Interviewer: The target is RNA polymerase subunit sigma-70 from a Solirubrobacterales bacterium, possibly just one domain of it: MRSTRRVRIVGHGGNLRIRASGDWESEPLEGLREACRIATALDKLTRESVGRARDAGHSWTQIGQALGVTKQAAWQRYSDED

The starting antibody Fv, numbered sequentially along each chain, is: VH: EVQLVESGGGLVQPKGSLKLSCAASGFTFSNYKLNWVRQAPGKGLEWVARISSKSKGYVTYYADSVKDRFTISRDDSQSMLYLQMNNLKTEDTAMYYCVRDRFTYWGQGTSVTVSS VL: DIQMTQSPASLSASVGETVTITCRASGNIDDDLAWFQQKQGKSPQLLVYNADNLLDGVPSRFSGSGSGTQYSLKINSLQPEDFGSYYCQHMLGYPRTFGGGTKLEIK

Modelled complex:
């Protein structure tokens, strides 16, 4: 009997909800696929948030500070969101 | 190949209305932010309006000079950008350019003349 | 709103010379500045973004520099194809204002 375990990641800012499914303890490839899906979803939310910050008039310096990276690194990774 | 083709320009009287169109091709239109930029004859460039992509909620931004008179809109199913221009003034006379995203791709422009 | 003051309004130079065009922003724009070239009768073309990054395909004789409120476009070894108008634009918030332009004429 496989067990199903929900993984819940709690975010701030209202609408963040991530739900994982599958028996990744007993089924490591299933777990790996789910971890990849979650990482992709989080990257997408980050990109969306950077775009919103730019639209609100925040500088790349401020975005870098929020992300814990340099202004240049933030720009290189996310400038297509602007 | 990215292409932006403006149309709908022409001669219009003051206080009249005109709707500009921009047909886009060569990219996934719904993923991109779009702008209108204008250039009065013999003058410099003026940013007019911007509309965000579907995923960003179609948020619109306007220059103060056109706010409440112009409306930017898009139809992603037809890959079309629009500019509805109402209550036109002689100072709105310009070449109007359709511009993608961070200003890397520009159309050829469509000419609008506002004259009595 | 941030205003861009571009200078000079016009400039004449000979082939082979080096020229510099400047833009001053009315507030800090954190390098969020682009430079455009517009040849007579054509649409503008992006040259430089983020103050000092050349777009692919732009000749290396073009360079952007500056920070804060003061920015420059430098053209080394001016060529006949470089004549036209040049514009700066800031991209920090809205409106995304252009400078007034510089008309570059080749002697």
């Amino acid at each position: 009997m496989r067990s199903t375990r929900r993984v819940r990641i709690v975010g701030h800012g209202g609408n963040l909800r991530i739900r994982a499914s599958g028996d990744w303890e007993s089924e490591p490839l299933e777990g790996l696929r789910e971890a990849c899906r979650i990482a992709t979803a989080l990257d997408k939310l980050t990109r969306e948030s950077v775009g919103r910050a730019r639209d609100a008039g925040h500088s790349w310096t401020q975005i870098g500070q929020a992300l814990g990276v340099t202004k240049q690194a933030a720009w290189q990774r996310y400038s297509d969101e602007d | 190949e990215v292409q932006l083709v403006e149309s709908g320009g022409g001669l219009v009287q003051p206080k009249g209305s005109l709707k500009l169109s921009c047909a886009a091709s060569g990219f996934t239109f719904s993923n991109y932010k779009l702008n209108w930029v204008r250039q009065a004859p013999g003058k410099g460039l003026e940013w007019v309006a911007r509309i965000s992509s579907k995923s960003k909620g179609y948020v619109t931004y306007y220059a103060d000079s056109v706010k409440d008179r112009f409306t930017i809109s898009r139809d992603d199913s037809q890959s079309m950008l629009y500019l509805q221009m109402n209550n036109l003034k002689t100072e709105d006379t310009a070449m109007y350019y359709c511009v993608r995203d961070r200003f890397t791709y520009w159309g050829q422009g469509t000419s609008v003349t506002v004259s009595s | 709103d941030i205003q861009m003051t571009q200078s000079p309004a016009s400039l004449s130079a000979s082939v082979g010379e080096t020229v510099t065009i400047t833009c001053r922003a009315s507030g800090n724009i954190d390098d969020d500045l682009a430079w455009f070239q517009q040849k007579q009768g054509k649409s503008p073309q992006l040259l430089v973004y983020n103050a000092d990054n050349l777009l692919d395909g732009v000749p290396s004789r073009f360079s952007g520099s500056g920070s804060g409120t003061q920015y420059s476009l430098k053209i080394n070894s001016l060529q006949p194809e470089d004549f036209g108008s040049y514009y700066c634009q800031h991209m920090l918030g809205y409106p995304r204002t252009f400078g007034g332009g510089t008309k570059l004429e080749i002697k």

Designer: However plausible they look, all structures and binding effects here are computed, not measured.

Interviewer: The first round makes H:K33→H in the heavy chain's CDR-H1 and L:D30→I in the light chain's CDR-L1. What happens?

Designer: The pair scores below the starting design, which remains the parent sequence. Both changes remove a full charge, but neither design can be placed reliably on the target, so contacts offer no explanation.

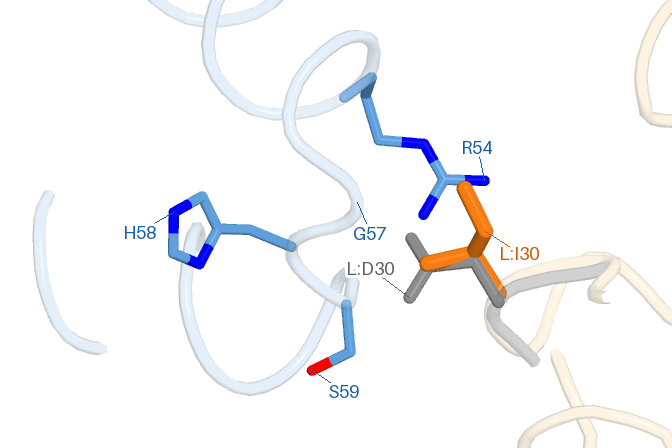
L:D30→I near target R54, G57, H58 and S59, with the old binder overlaid on the new pose, the old side chain gray, the new orange and target residues blue. Dashes in these pictures mark polar contacts in a single prediction; the text goes by what most predictions agree on, which may be fewer bonds.

Interviewer: What about L:D30→S with the framework change L:Y49→L?

Designer: This also scores below the parent sequence and is dropped. An acid becomes a small hydroxyl side chain and an aromatic ring becomes aliphatic, but the pose is still too uncertain to interpret.

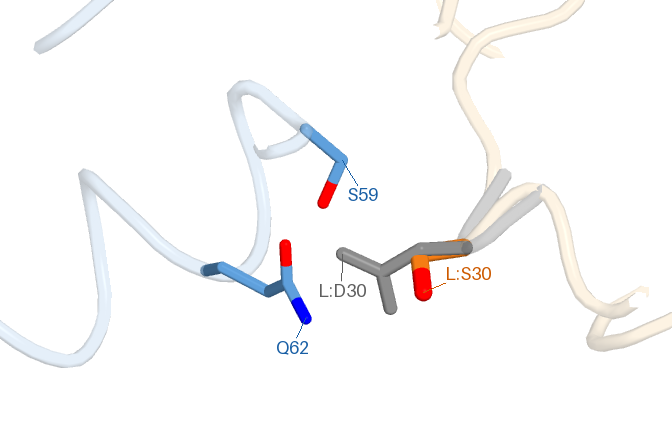
L:D30→S near target S59 and Q62, with the old binder overlaid on the new pose.

Interviewer: Next come H:K33→S and, in CDR-H2, H:K56→R.

Designer: Together they score above the parent sequence and replace it. A credible pose emerges, with H:R56 lying against target G51 and forming salt bridges to D55 and D82, while H:S33 only grazes D82. Arginine's broad guanidinium may suit these acids better than lysine, and serine may make room, though their contributions can't be separated.

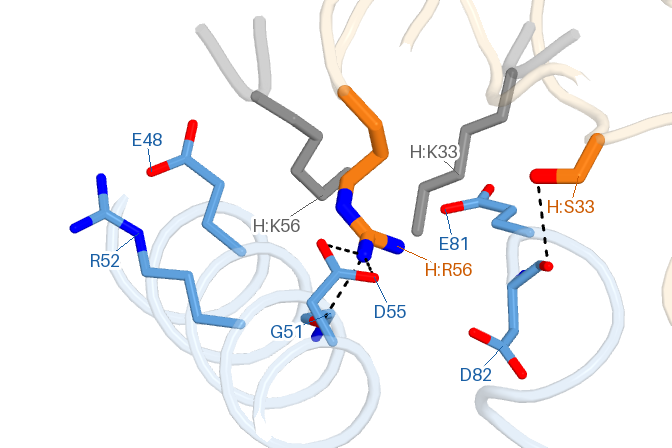
H:K56→R and H:K33→S with target E48, G51, R52, D55, E81 and D82.

Interviewer: How do L:D30→E and L:Y49→V fare?

Designer: They come in below the parent sequence, which stays. There, L:D30 hydrogen-bonds to target S59, and L:Y49 rests against Q72 and W75 while hydrogen-bonding to Q72 and Q76. The variant has no dependable pose. Valine lacks both ring and hydroxyl, and glutamate may be too long, so either could be responsible.

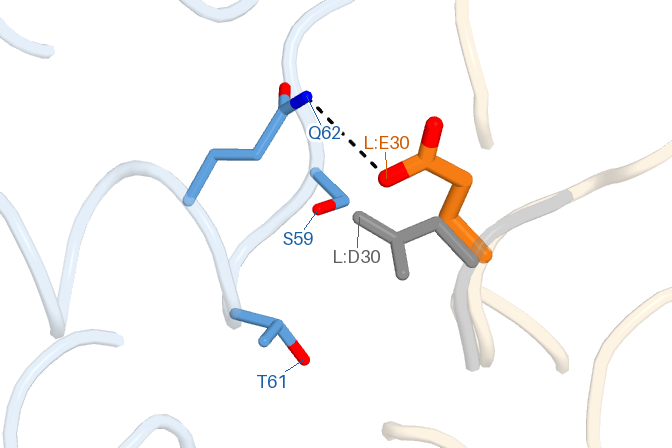
L:D30→E beside target S59, T61 and Q62.

Interviewer: And L:L55→M in CDR-L2 with L:L92→N in CDR-L3?

Designer: That scores far below the parent sequence and is discarded. L:L55 only brushes target W75, whereas L:L92 covers the loop of G57, H58 and S59. After the changes, the pose becomes unreliable. Losing leucine's nonpolar cover is a plausible cause, but methionine could contribute too.

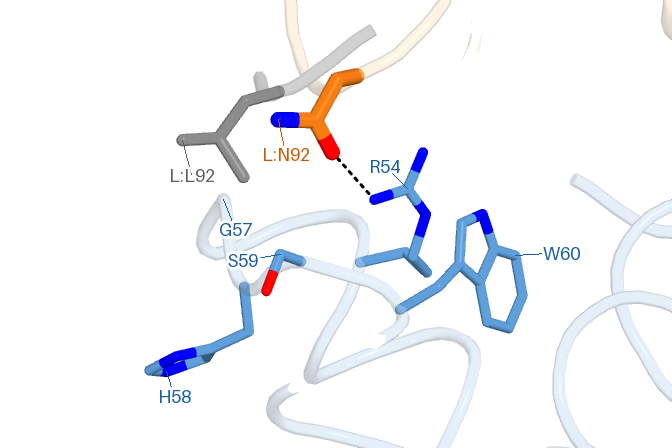
L:L92→N near target R54, G57, H58, S59 and W60.

Interviewer: Now H:Y32→F in CDR-H1 and L:R96→Q in CDR-L3.

Designer: The result scores below the parent sequence, so neither is kept. H:Y32 leans on target D80, and L:R96 forms a salt bridge with D82, though it also sits near the positive R54. The changes remove a hydroxyl and a charge facing the target's acidic end, but with no trustworthy pose the cause stays open.

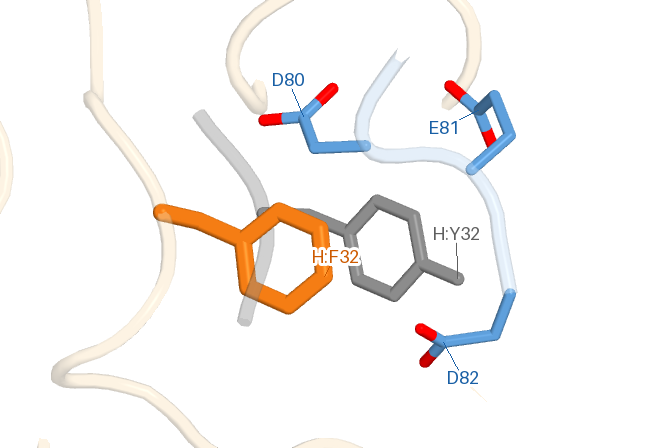
H:Y32→F beside target D80, E81 and D82.

Interviewer: What does H:R102→N do alone, in CDR-H3?

Designer: It scores above the parent sequence and is carried forward. The arginine touches target W75, S79 and D80, with a hydrogen bond to S79 and a salt bridge to D80. Asparagine gives up D80 but keeps the rest and adds a hydrogen bond to the S79 backbone. Elsewhere, H:R50 gains a salt bridge to target D55. A compact amide seems to fit this helix better than a long, charged side chain.

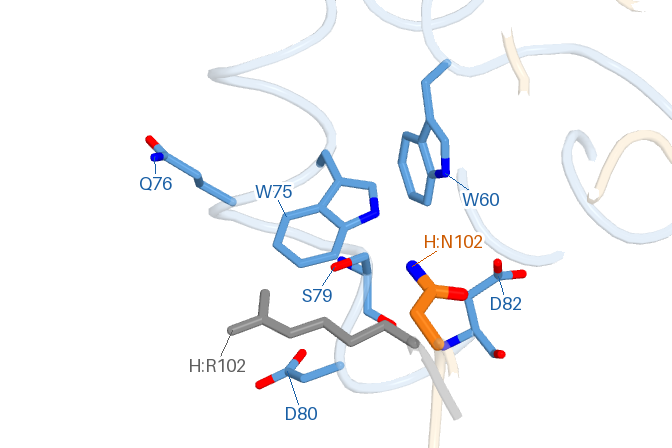
H:R102→N with target W60, W75, Q76, S79, D80 and D82.

Interviewer: What follows from H:D101→G in CDR-H3 and L:N50→D in CDR-L2?

Designer: They score about level with the parent sequence, which is retained. Glycine gives up the contact with target D80 and just skims D82, which H:R50 now presses against. L:D50 still nestles against target W60, K71 and W75, but loses asparagine's hydrogen bond to the K71 backbone, as fits a side chain that can no longer donate. Removing an acid beside D80 might offset that loss.

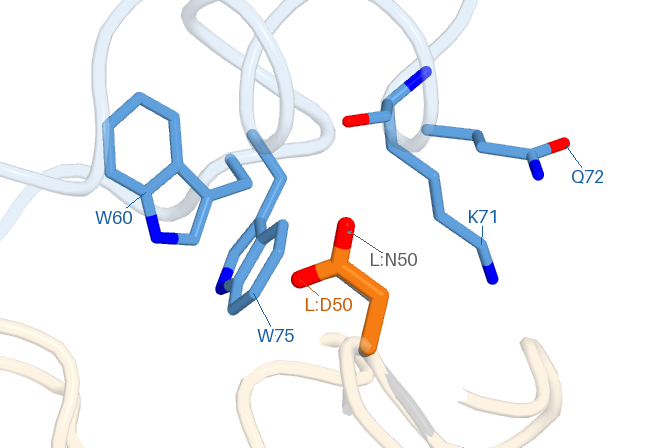
L:N50→D among target W60, K71, Q72 and W75.

Interviewer: Take L:D31→P in CDR-L1 with L:R96→S.

Designer: The score is essentially unchanged, and the parent sequence stands. Proline trades a salt bridge with target K71 for contact with T61 and K71. Serine loses the bridge to D82, but also the likely repulsion from R54. H:N31 picks up hydrogen bonds to target E81 and the D82 backbone, while the links from H:R50 to D55, H:T104 to W75 and L:D30 to S59 disappear. Gains and losses may cancel.

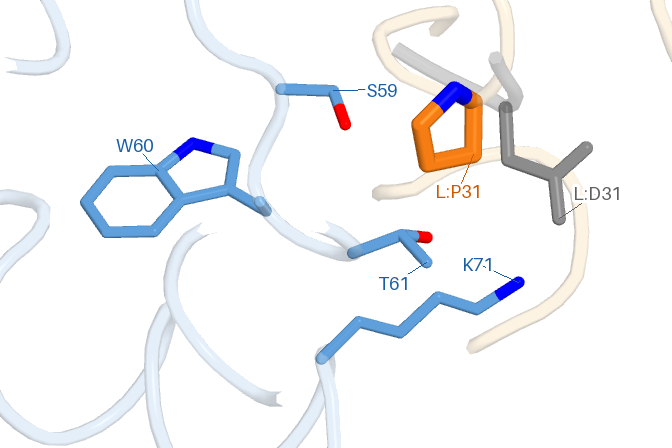
L:D31→P near target S59, W60, T61 and K71.

Interviewer: How about H:D101→S with L:Y94→F in CDR-L3?

Designer: This pair scores above the parent sequence and takes its place. Serine keeps aspartate's contact with target D80 and adds a hydrogen bond to its backbone. L:Y94 scarcely reaches target D55, and phenylalanine makes no lasting contact. Replacing an acid that faces another acid with a neutral donor is the likelier explanation, though neither change is tested alone.

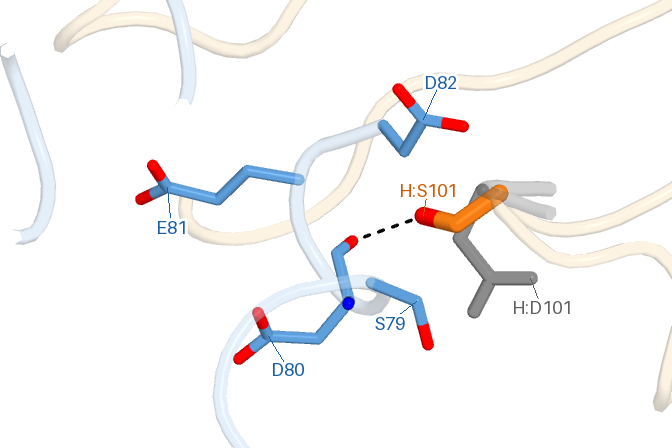
H:D101→S beside target S79, D80, E81 and D82.

Interviewer: The next round combines L:N53→L in CDR-L2 with L:L92→N.

Designer: It falls below the parent sequence and is set aside. L:L53 keeps the contact with target Q72 and extends to K71. L:N92 hydrogen-bonds to the G57 backbone but no longer covers H58 and S59. Meanwhile, L:Y49 loses target Q72 and L:L46 loses W75. Both pairs containing L:N92 do poorly, suggesting that leucine's coverage matters without proving it.

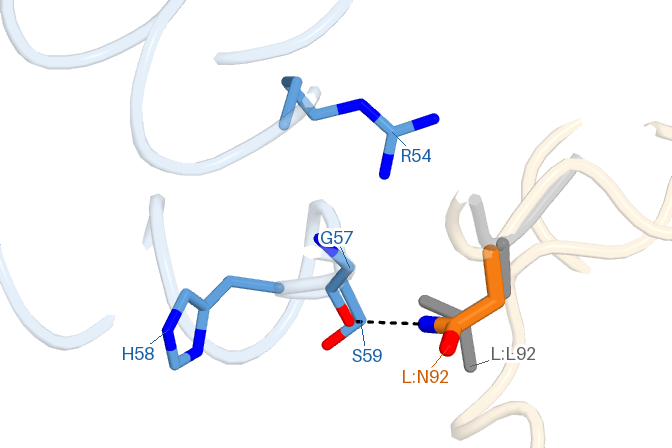
L:L92→N with target R54, G57, H58 and S59.

Interviewer: And H:Y32→H by itself?

Designer: It scores about the same as the parent sequence and isn't adopted. Histidine lies against target D80 as tyrosine does and adds a hydrogen bond to its backbone. Either polar ring seems acceptable, and the extra bond brings no clear predicted benefit.

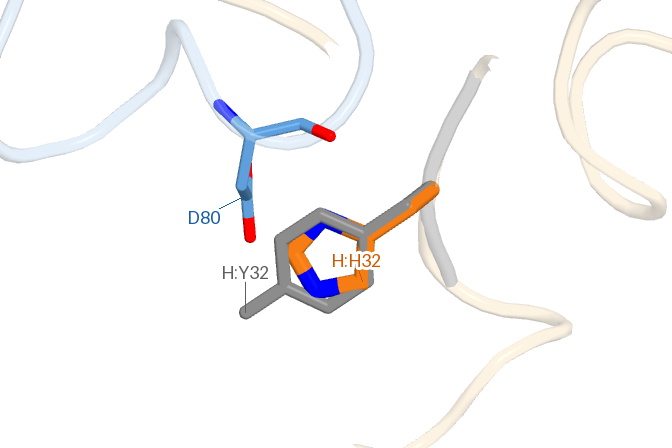
H:Y32→H beside target D80.

Interviewer: What happens with L:Y49→K and, in CDR-L2, L:D52→Y?

Designer: The parent sequence stays, as these score below it. Lysine still touches target W75 but loses tyrosine's hydrogen bonds to Q72 and Q76. L:Y52 forfeits the salt bridge to K71 and finds no stable partner. The heavy chain's contacts shift too: H:Y32 gains target E81 and a hydrogen bond to D80, and H:S55 gains E48, but the bonds from H:R50 to D55, H:S55 to E81 and H:R56 to G51 go. Making the surface near target K71 more positive may also hurt.

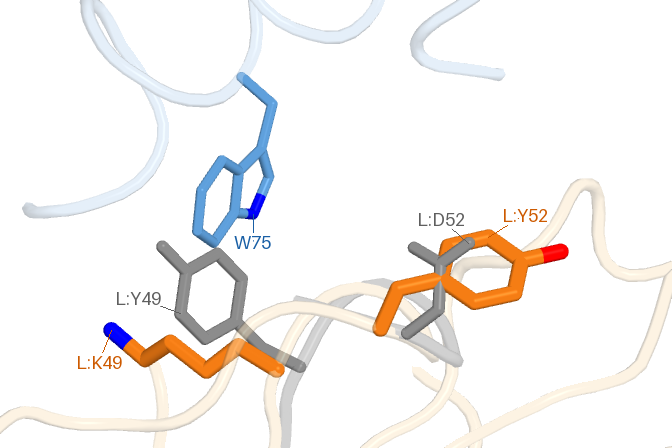
L:Y49→K and L:D52→Y with target W75, the old binder overlaid on the new pose.

Interviewer: Now H:S53→A in CDR-H2 and L:M91→A in CDR-L3.

Designer: They score on a par with the parent sequence and aren't kept. Serine or alanine at H:53 only grazes target E81. L:91 hydrogen-bonds to target R54 through its backbone, which alanine preserves. H:R50 loses its salt bridge to target D55 without evident cost.

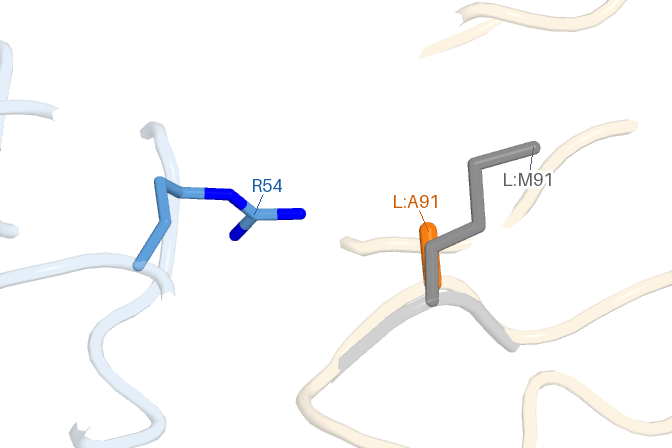
L:M91→A beside target R54.

Interviewer: And L:M91→A alone?

Designer: That too scores about level, leaving the parent sequence in place. The backbone bond to target R54 persists, although H:S55 loses its hydrogen bond to E81. Methionine's side chain appears to add little here.

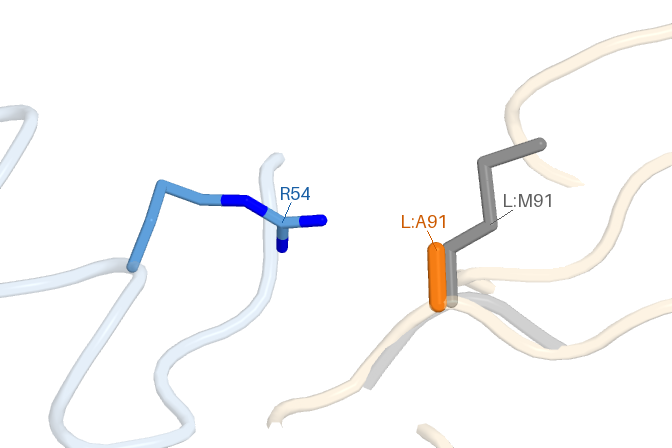
L:M91→A, as a single change, next to target R54.

Interviewer: Which design is best overall?

Designer: The one carrying H:K33→S, H:K56→R, H:D101→S, H:R102→N and L:Y94→F. It scores far above the start, with a moderately confident predicted interface: VH: EVQLVESGGGLVQPKGSLKLSCAASGFTFSNYSLNWVRQAPGKGLEWVARISSKSRGYVTYYADSVKDRFTISRDDSQSMLYLQMNNLKTEDTAMYYCVRSNFTYWGQGTSVTVSS VL: DIQMTQSPASLSASVGETVTITCRASGNIDDDLAWFQQKQGKSPQLLVYNADNLLDGVPSRFSGSGSGTQYSLKINSLQPEDFGSYYCQHMLGFPRTFGGGTKLEIK

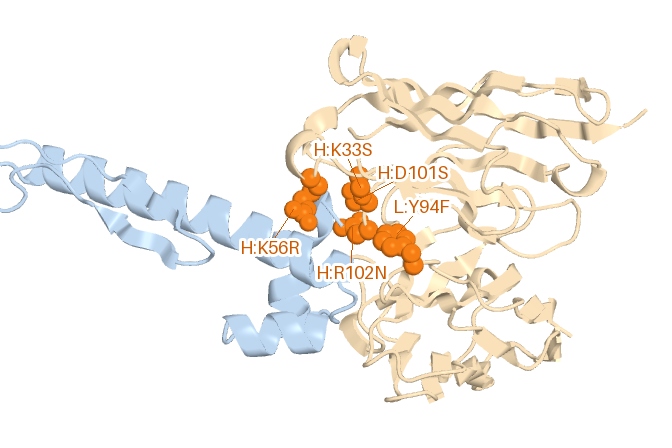
The final complex, with the target pale blue, the binder pale orange and side chains that differ from the start as orange spheres.

Interviewer: So what does this target want from a binder?

Designer: The predictions favor arginines at H:50 and H:56 facing target D55, and small neutral hydrogen-bonders at H:101 and H:102 against D80 and S79. Asparagine at H:102 has the cleanest evidence, since it improves the score alone. H:32 accepts tyrosine or histidine, and L:91 seems to contribute mainly its backbone.

Elsewhere on the light chain, they favor keeping tyrosine at L:49 against target Q72, W75 and Q76, leucine at L:92 over the G57 to S59 loop, and aspartate at L:30 by S59 and at L:52 by K71. L:N50 against target W60, K71 and W75, and L:D32 bridging to R54, also carry the modelled interface.

The things to avoid appear to be an acid beside target D80, arginine at H:102, and giving up the ring at L:49 or the nonpolar cover at L:92. Apart from H:102, those cautions rest on paired changes and are less certain.